Designing a minibinder against the small subunit of assimilatory nitrite reductase

The target is the assimilatory nitrite reductase [NAD(P)H] small subunit from Paenibacillaceae.

Target sequence: MLHPVAEQLVCFYEIGNIDDFPKKVGRVVCVEETEVALFRLDDDQFYAVANRNPHPRGGTLVDGIVSDLFLYDPLYDWKISLVDGTVQAPDRGQVEVYPVVVEGKTVKLGLPACDNFLS

Starting binder sequence: MKQEFKDLIDKAYNILKEMEGPTLEEAYKALKNLVIKELGEEEWADNALELWKEFKEKTKDIVKDQ

A model of the two together, with the target as the first chain:
Amino acid sequence: MLHPVAEQLVCFYEIGNIDDFPKKVGRVVCVEETEVALFRLDDDQFYAVANRNPHPRGGTLVDGIVSDLFLYDPLYDWKISLVDGTVQAPDRGQVEVYPVVVEGKTVKLGLPACDNFLS
Amino acid sequence: MKQEFKDLIDKAYNILKEMEGPTLEEAYKALKNLVIKELGEEEWADNALELWKEFKEKTKDIVKDQ
Repeated sequence: MLHPVAEQLVCFYEIGNIDDFPKKVGRVVCVEETEVALFRLDDDQFYAVANRNPHPRGGTLVDGIVSDLFLYDPLYDWKISLVDGTVQAPDRGQVEVYPVVVEGKTVKLGLPACDNFLS
Repeated sequence: MKQEFKDLIDKAYNILKEMEGPTLEEAYKALKNLVIKELGEEEWADNALELWKEFKEKTKDIVKDQ
């Protein structure tokens, strides 16, 4: 095995201005078929998770309640880290997280690029 | 709990009571949407855990368990 599998590059997409996002209330953002729940915390802190509840009953995460760096699921009472997507004990699960960067007032969401090996 | 929150909980309860067989998700959204409409998104975000705890208990007898 002489060729490592090319690591998927992350492409950043402009998704809006900071002023478009109220604090602590989730917003759905859809880019390249990926539906993301985006949360703005204090002063340019943004967190993005897949908008798919990891609970077996499913659902979305965008309506969850933010407290500190956690997302509380009001329907199933799961507590999910916004930092790494882990469902907190005693429950188990994982949600994909995505990087978010702010440049000036522009908010950008990072997604895996499908065909970006030529970049 | 502030009286304005108690009033909103009562108003949300009356809205939910008019629904036929509301689900837990419908109860949550009824409360969230009303509080956001009357007090704004930031006020909801700051108080959501407390408001939802109280409203979920108040509505448990009329919410379908799904």

All structures and effects on binding described here are computed predictions, and none has been tested by experiment.

1. Tyr28Arg may render the binder far less potent at binding than the parent, the best design so far, which here is the starting sequence. Tyr28, in binder helix 2, lies against target Asp63, Ile65 and Pro74 and hydrogen bonds to the Asp63 backbone. With arginine, the binder cannot be placed reliably on the target. A charged group probably suits this partly nonpolar patch poorly, despite the nearby aspartate, and the mutation is dropped.

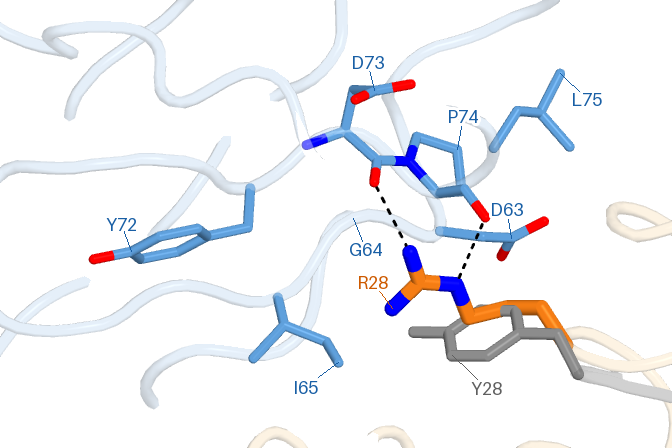
Tyr28Arg near target Asp63, Ile65 and Pro74, with the old side chain gray, the new one orange and target residues blue. These views use one predicted model apiece and draw its polar contacts as dashes; only those that persist from model to model count as bonds in the text.

2. The Leu24Arg variant is predicted to bind better than the parent. In binder helix 2, leucine touches only target Leu75. Arginine keeps that contact, hydrogen bonds to the backbones of target Pro74 and Leu75, and forms a salt bridge with target Asp77. Its hydrocarbon stem apparently stands in for leucine while its charged tip reaches new polar partners. This variant becomes the parent.

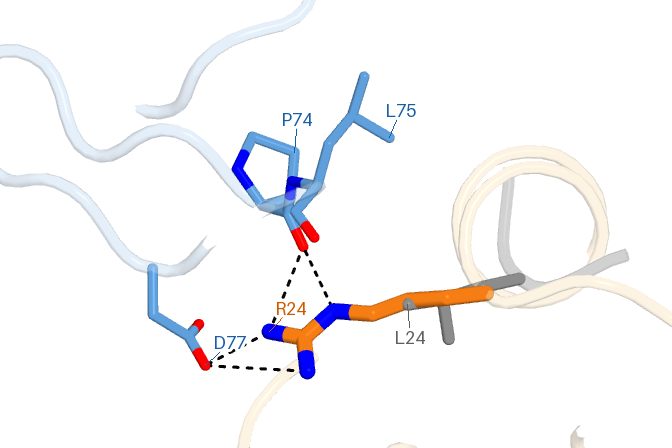
Leu24Arg with target Pro74, Leu75 and Asp77.

3. In the Lys56Gln variant, the modelled interaction with the target is weakened. Lys56, in binder helix 3, forms a salt bridge with target Asp77, which neutral glutamine only grazes. A backbone hydrogen bond appears between binder Gln66 and target Arg57, but it seems not to repay the lost charge pair. Lysine stays.

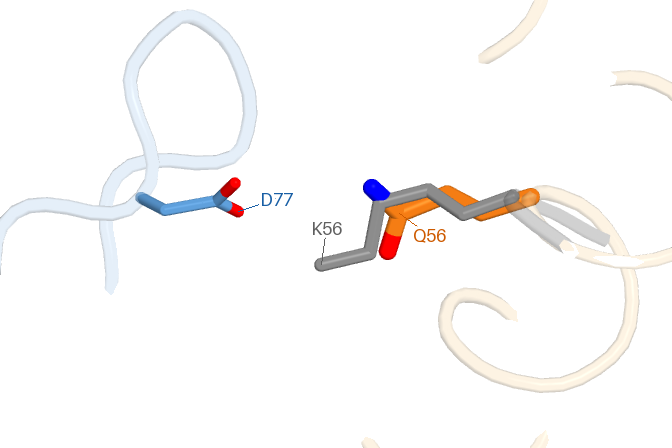
Lys56Gln beside target Asp77.

4. Leu34Ile yields a binder predicted to be roughly equivalent to the parent. Neither side chain at this helix 2 position makes lasting contact with the target, so exchanging one nonpolar isomer for another probably leaves the interface alone. The parent keeps leucine.

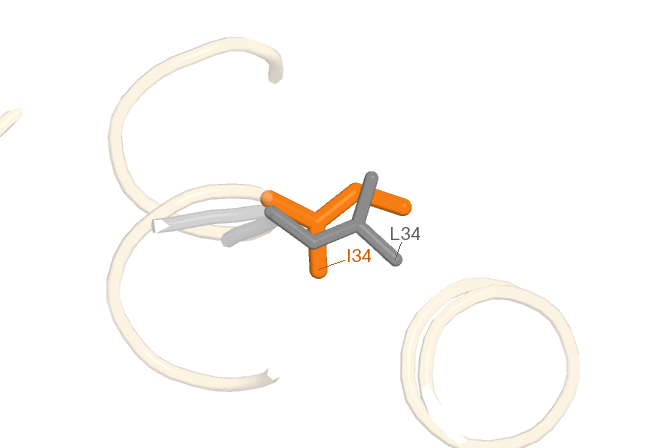
Leu34Ile, with no target residue close enough to draw.

5. For Lys56Asn, computed affinity decreases relative to the parent. Asparagine is short and uncharged, and the salt bridge to target Asp77 goes with no stable contact to replace it. As with glutamine, polarity alone appears to be no substitute for a positive charge, and the mutation is dropped.

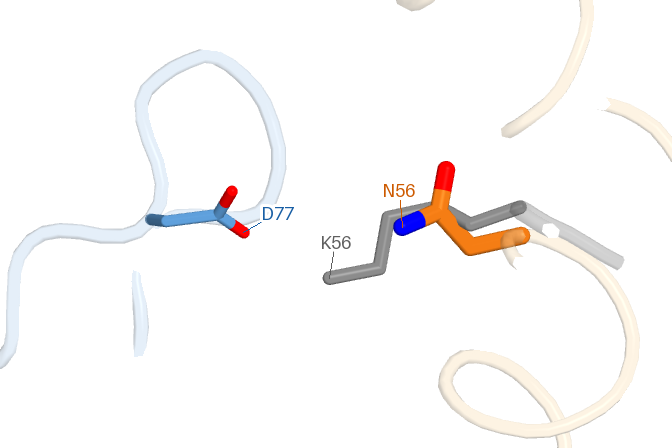
Lys56Asn beside target Asp77.

6. The Trp52Met variant is expected to engage the target far less strongly than the parent does. Trp52, in binder helix 3, rests on target Ile65 and Pro74, whereas the methionine variant has no dependable bound arrangement. Methionine is also hydrophobic, so the breadth and rigidity of the indole ring are probably what matter. Tryptophan is retained.

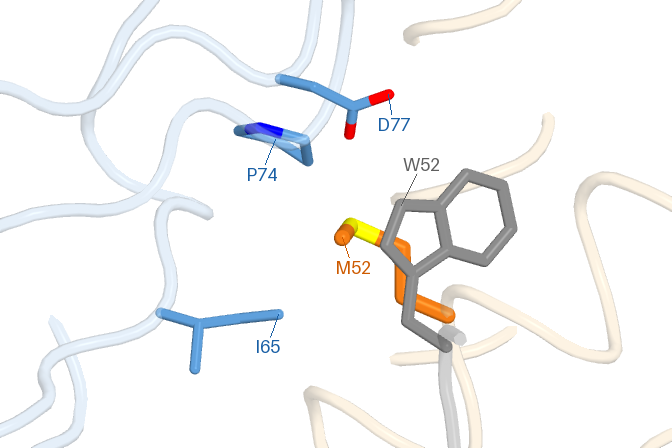
Trp52Met with target Ile65, Pro74 and Asp77.

7. Leu49Trp may make the binder less potent at binding than the parent. Both side chains at this helix 3 position lie against target Ile65 and Tyr72, so the contacts do not explain the loss. The larger ring may simply fit less comfortably, and leucine stays.

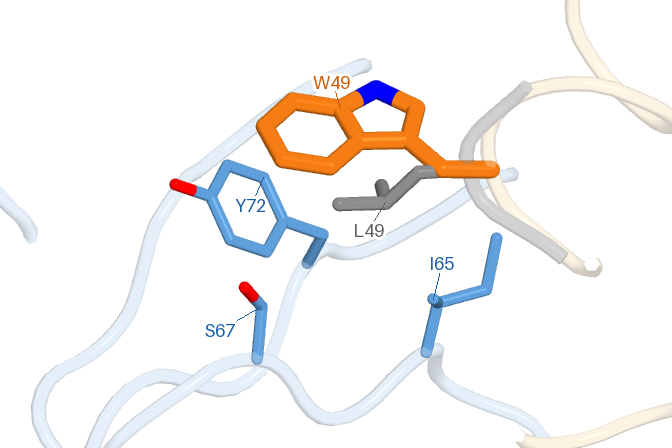
Leu49Trp with target Ile65, Ser67 and Tyr72.

8. Set against the parent, the Ala48Lys variant is judged far worse in predicted binding. The methyl group of Ala48, in binder helix 3, sits against target Ile65, and with lysine no convincing complex emerges. There is probably little room for a long, charged side chain at this nonpolar contact. Alanine is kept.

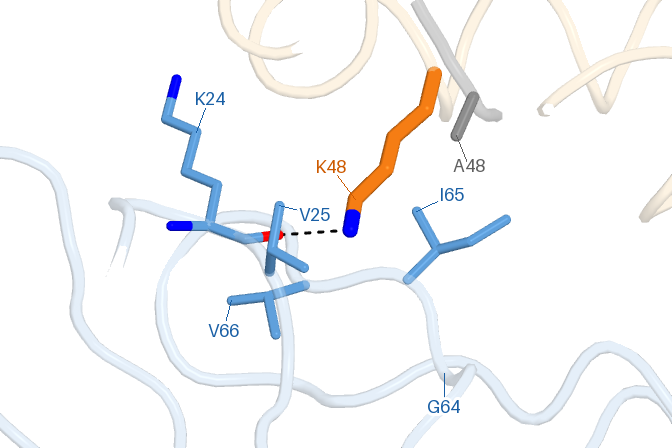
Ala48Lys near target Lys24, Val25 and Ile65.

9. When Tyr28Arg is tried again, now in a parent carrying Arg24, the modelled interaction is greatly weakened. Tyrosine's packing against target Asp63, Ile65 and Pro74, and its backbone hydrogen bond, again give way to an uncertain placement of the binder. The added contacts of binder Arg24 do not appear to rescue the mutation, which is discarded.

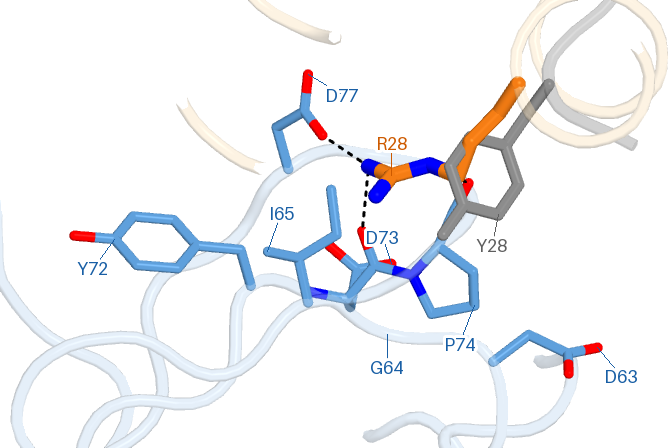
Tyr28Arg with target Asp63, Ile65, Tyr72 and Pro74.

10. Arg24Lys, applied to the parent, yields what is predicted to be a looser binder. Lysine preserves the salt bridge with target Asp77 but loses the packing on target Leu75 and the hydrogen bonds to the Pro74 and Leu75 backbones. Charge thus seems only part of the benefit here, since arginine's broad guanidinium group can serve several acceptors at once. Arginine stays.

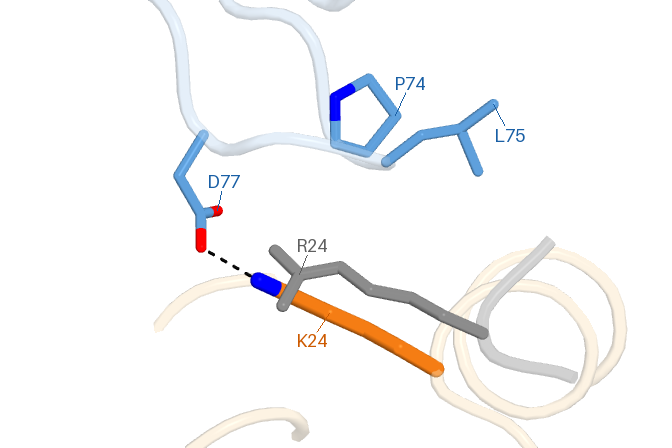
Arg24Lys with target Pro74, Leu75 and Asp77.

11. For Ala48Trp, computed affinity falls far below that of the parent. Alanine fits against target Ile65, but with tryptophan the model finds no trustworthy way to seat the binder. Since both a charged and an aromatic replacement fare badly, size is the likely common problem. The parent is unchanged.

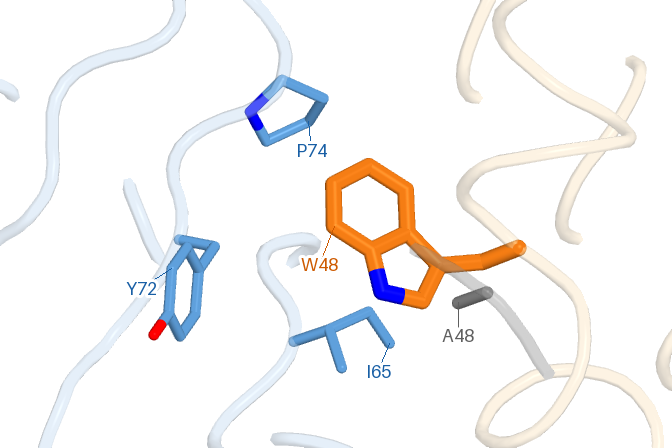
Ala48Trp near target Ile65, Tyr72 and Pro74.

12. The Lys29Arg variant is expected to engage the target about as strongly as the parent does. In this parent, Lys29 of helix 2 only brushes target Asp63, while arginine forms a salt bridge with it. The new pair may add little because binder Lys32 already pairs with the same aspartate. The mutation is not carried forward.

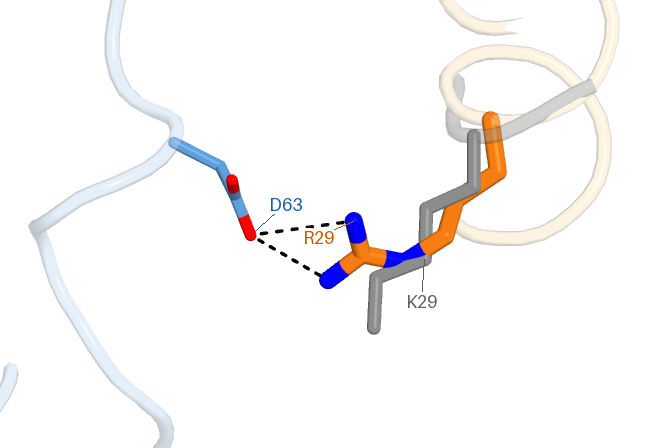
Lys29Arg beside target Asp63.

13. Lys32Asn may leave the binder about as potent at binding as the parent. Lys32, in binder helix 2, forms a salt bridge with target Asp63, whereas asparagine has no persistent target contact. Salt bridges differ in value, and the attraction in this one may barely exceed the cost of shedding water. The parent keeps lysine.

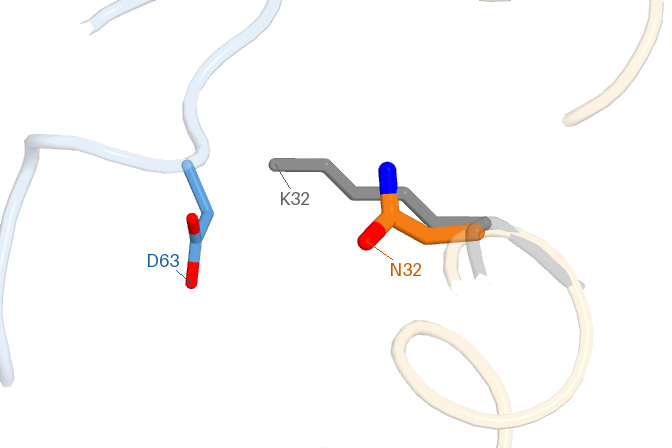
Lys32Asn beside target Asp63.

14. The predicted binding of the Leu39Ile variant is judged about equal to the parent's. This helix 2 position has no sustained contact with the target before or after the mutation, which probably explains the indifference. Leucine stays.

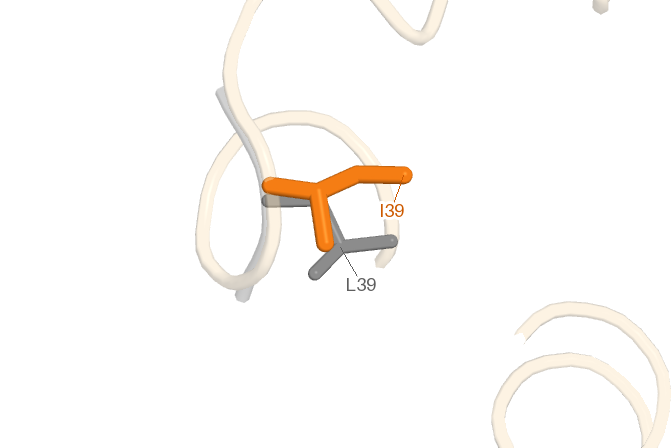
Leu39Ile, with no target residue near enough to show.

15. In the Lys56Glu variant, the modelled interaction is greatly weakened. The salt bridge is replaced by a negative charge close to target Asp77, itself negative. The loss exceeds that with glutamine or asparagine, consistent with repulsion being added to the loss of attraction. The mutation is rejected.

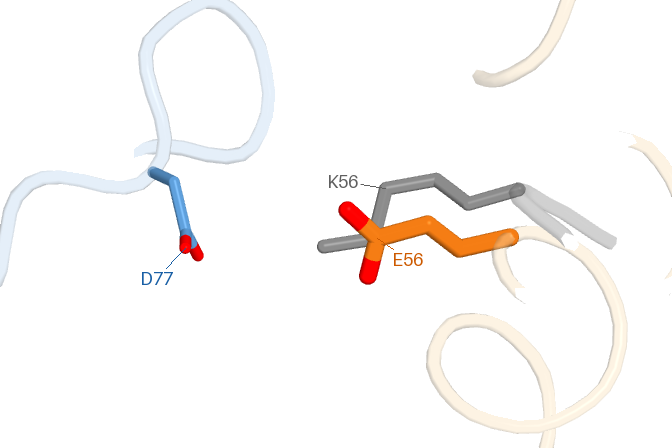
Lys56Glu beside target Asp77.

16. Arg24Phe is predicted to yield a much looser binder. Phenylalanine makes only glancing contact with target Leu75, and its ring can supply neither the hydrogen bonds to the target backbone nor the salt bridge to target Asp77. It seems to give up arginine's polar contacts without recovering the packing of the original leucine, so arginine is kept.

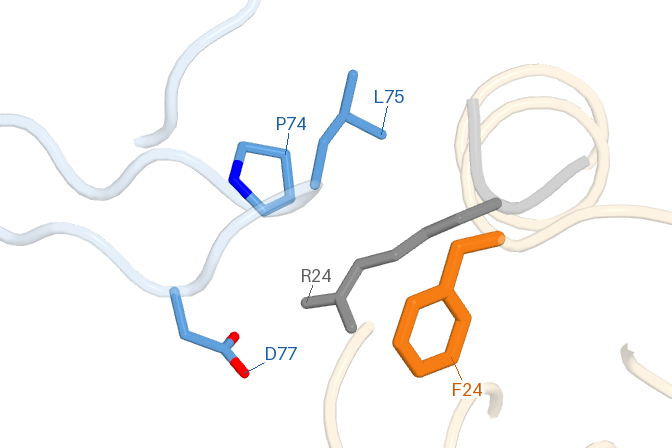
Arg24Phe with target Pro74, Leu75 and Asp77.

17. For Arg24Tyr, computed affinity drops far below the parent's. Tyrosine also just skims target Leu75, and its hydroxyl restores none of arginine's bonds to target Pro74, Leu75 or Asp77. A rigid, neutral ring appears ill suited to reaching these acceptors. The parent stands.

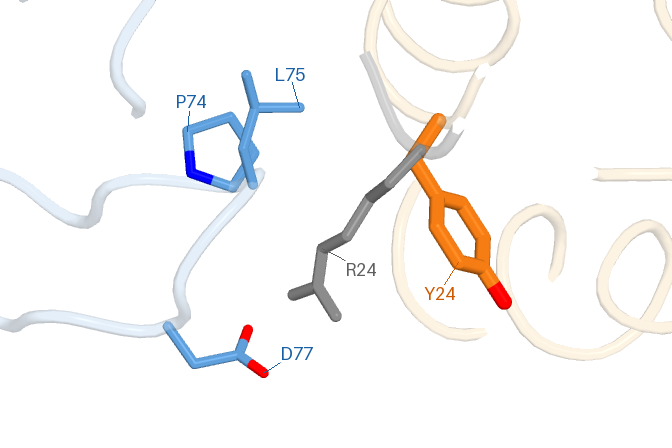
Arg24Tyr with target Pro74, Leu75 and Asp77.

18. The Ala45Leu variant is expected to engage the target less strongly than the parent does. Either side chain at this helix 3 position touches target Lys24, but with leucine the salt bridge between binder Glu41 and target Arg27 is lost. The extra bulk may shift this end of the helix, disturbing a contact one turn away. Alanine stays.

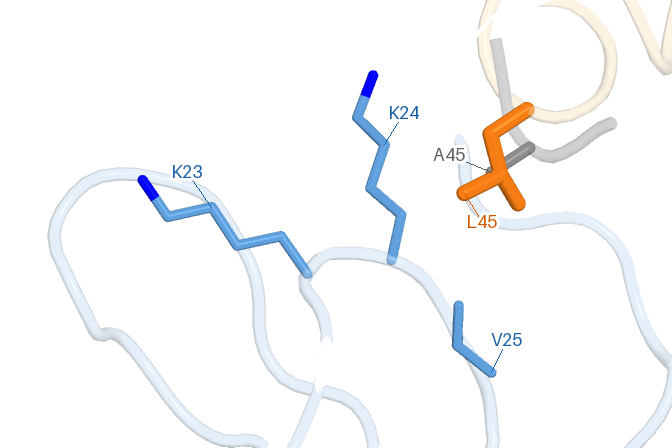
Ala45Leu near target Lys23, Lys24 and Val25.

19. Tyr28Ile may render the binder more potent at binding than the parent. Isoleucine still lies against target Asp63 and Pro74, but gives up tyrosine's hydrogen bond and its contact with target Ile65. Elsewhere, binder Lys29 settles against target Asp63, and binder Gln66 gains a backbone hydrogen bond to target Arg57 and packing with target Leu75. Meanwhile, binder Arg24 loses its hydrogen bond to target Leu75, binder Glu41 its contact with target Val25, and binder Asp46 its salt bridge with target Lys24. A compact nonpolar side chain may let the binder seat itself better, though these mixed changes point to no single cause. The mutation is kept.

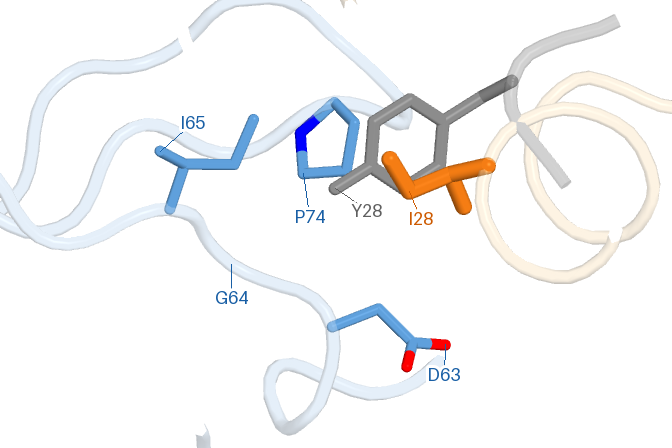
Tyr28Ile with target Asp63, Gly64, Ile65 and Pro74.

The best design overall carries Leu24Arg and Tyr28Ile. It is predicted to bind far better than the starting design, and its interface is modelled with confidence.

Final binder sequence: MKQEFKDLIDKAYNILKEMEGPTREEAIKALKNLVIKELGEEEWADNALELWKEFKEKTKDIVKDQ

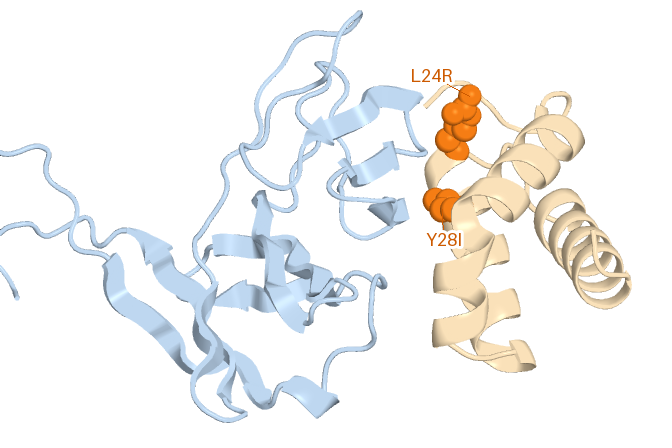
The final complex, with the target pale blue, the binder pale orange and the mutated side chains, Arg24 and Ile28, as orange spheres.

The predictions favor a binder that covers the target's nonpolar surface at Ile65, Tyr72 and Pro74 with side chains of well-matched size. On the binder, that means a broad tryptophan at 52, a small alanine at 48, leucine at 49 and a nonpolar residue at 28, where isoleucine outperforms tyrosine. They also favor positive charge facing target Asp77, supplied by lysine at binder position 56 and by arginine at 24, which reaches the target backbone as well. Salt bridges to target Asp63 seem to matter less, since adding one from binder position 29 or removing one from 32 changes little.

In the binder, the predictions argue against arginine at 28, methionine at 52, extra bulk at 45, 48 or 49, lysine or an aromatic ring in place of Arg24, and a neutral amide or, above all, a negative charge at 56.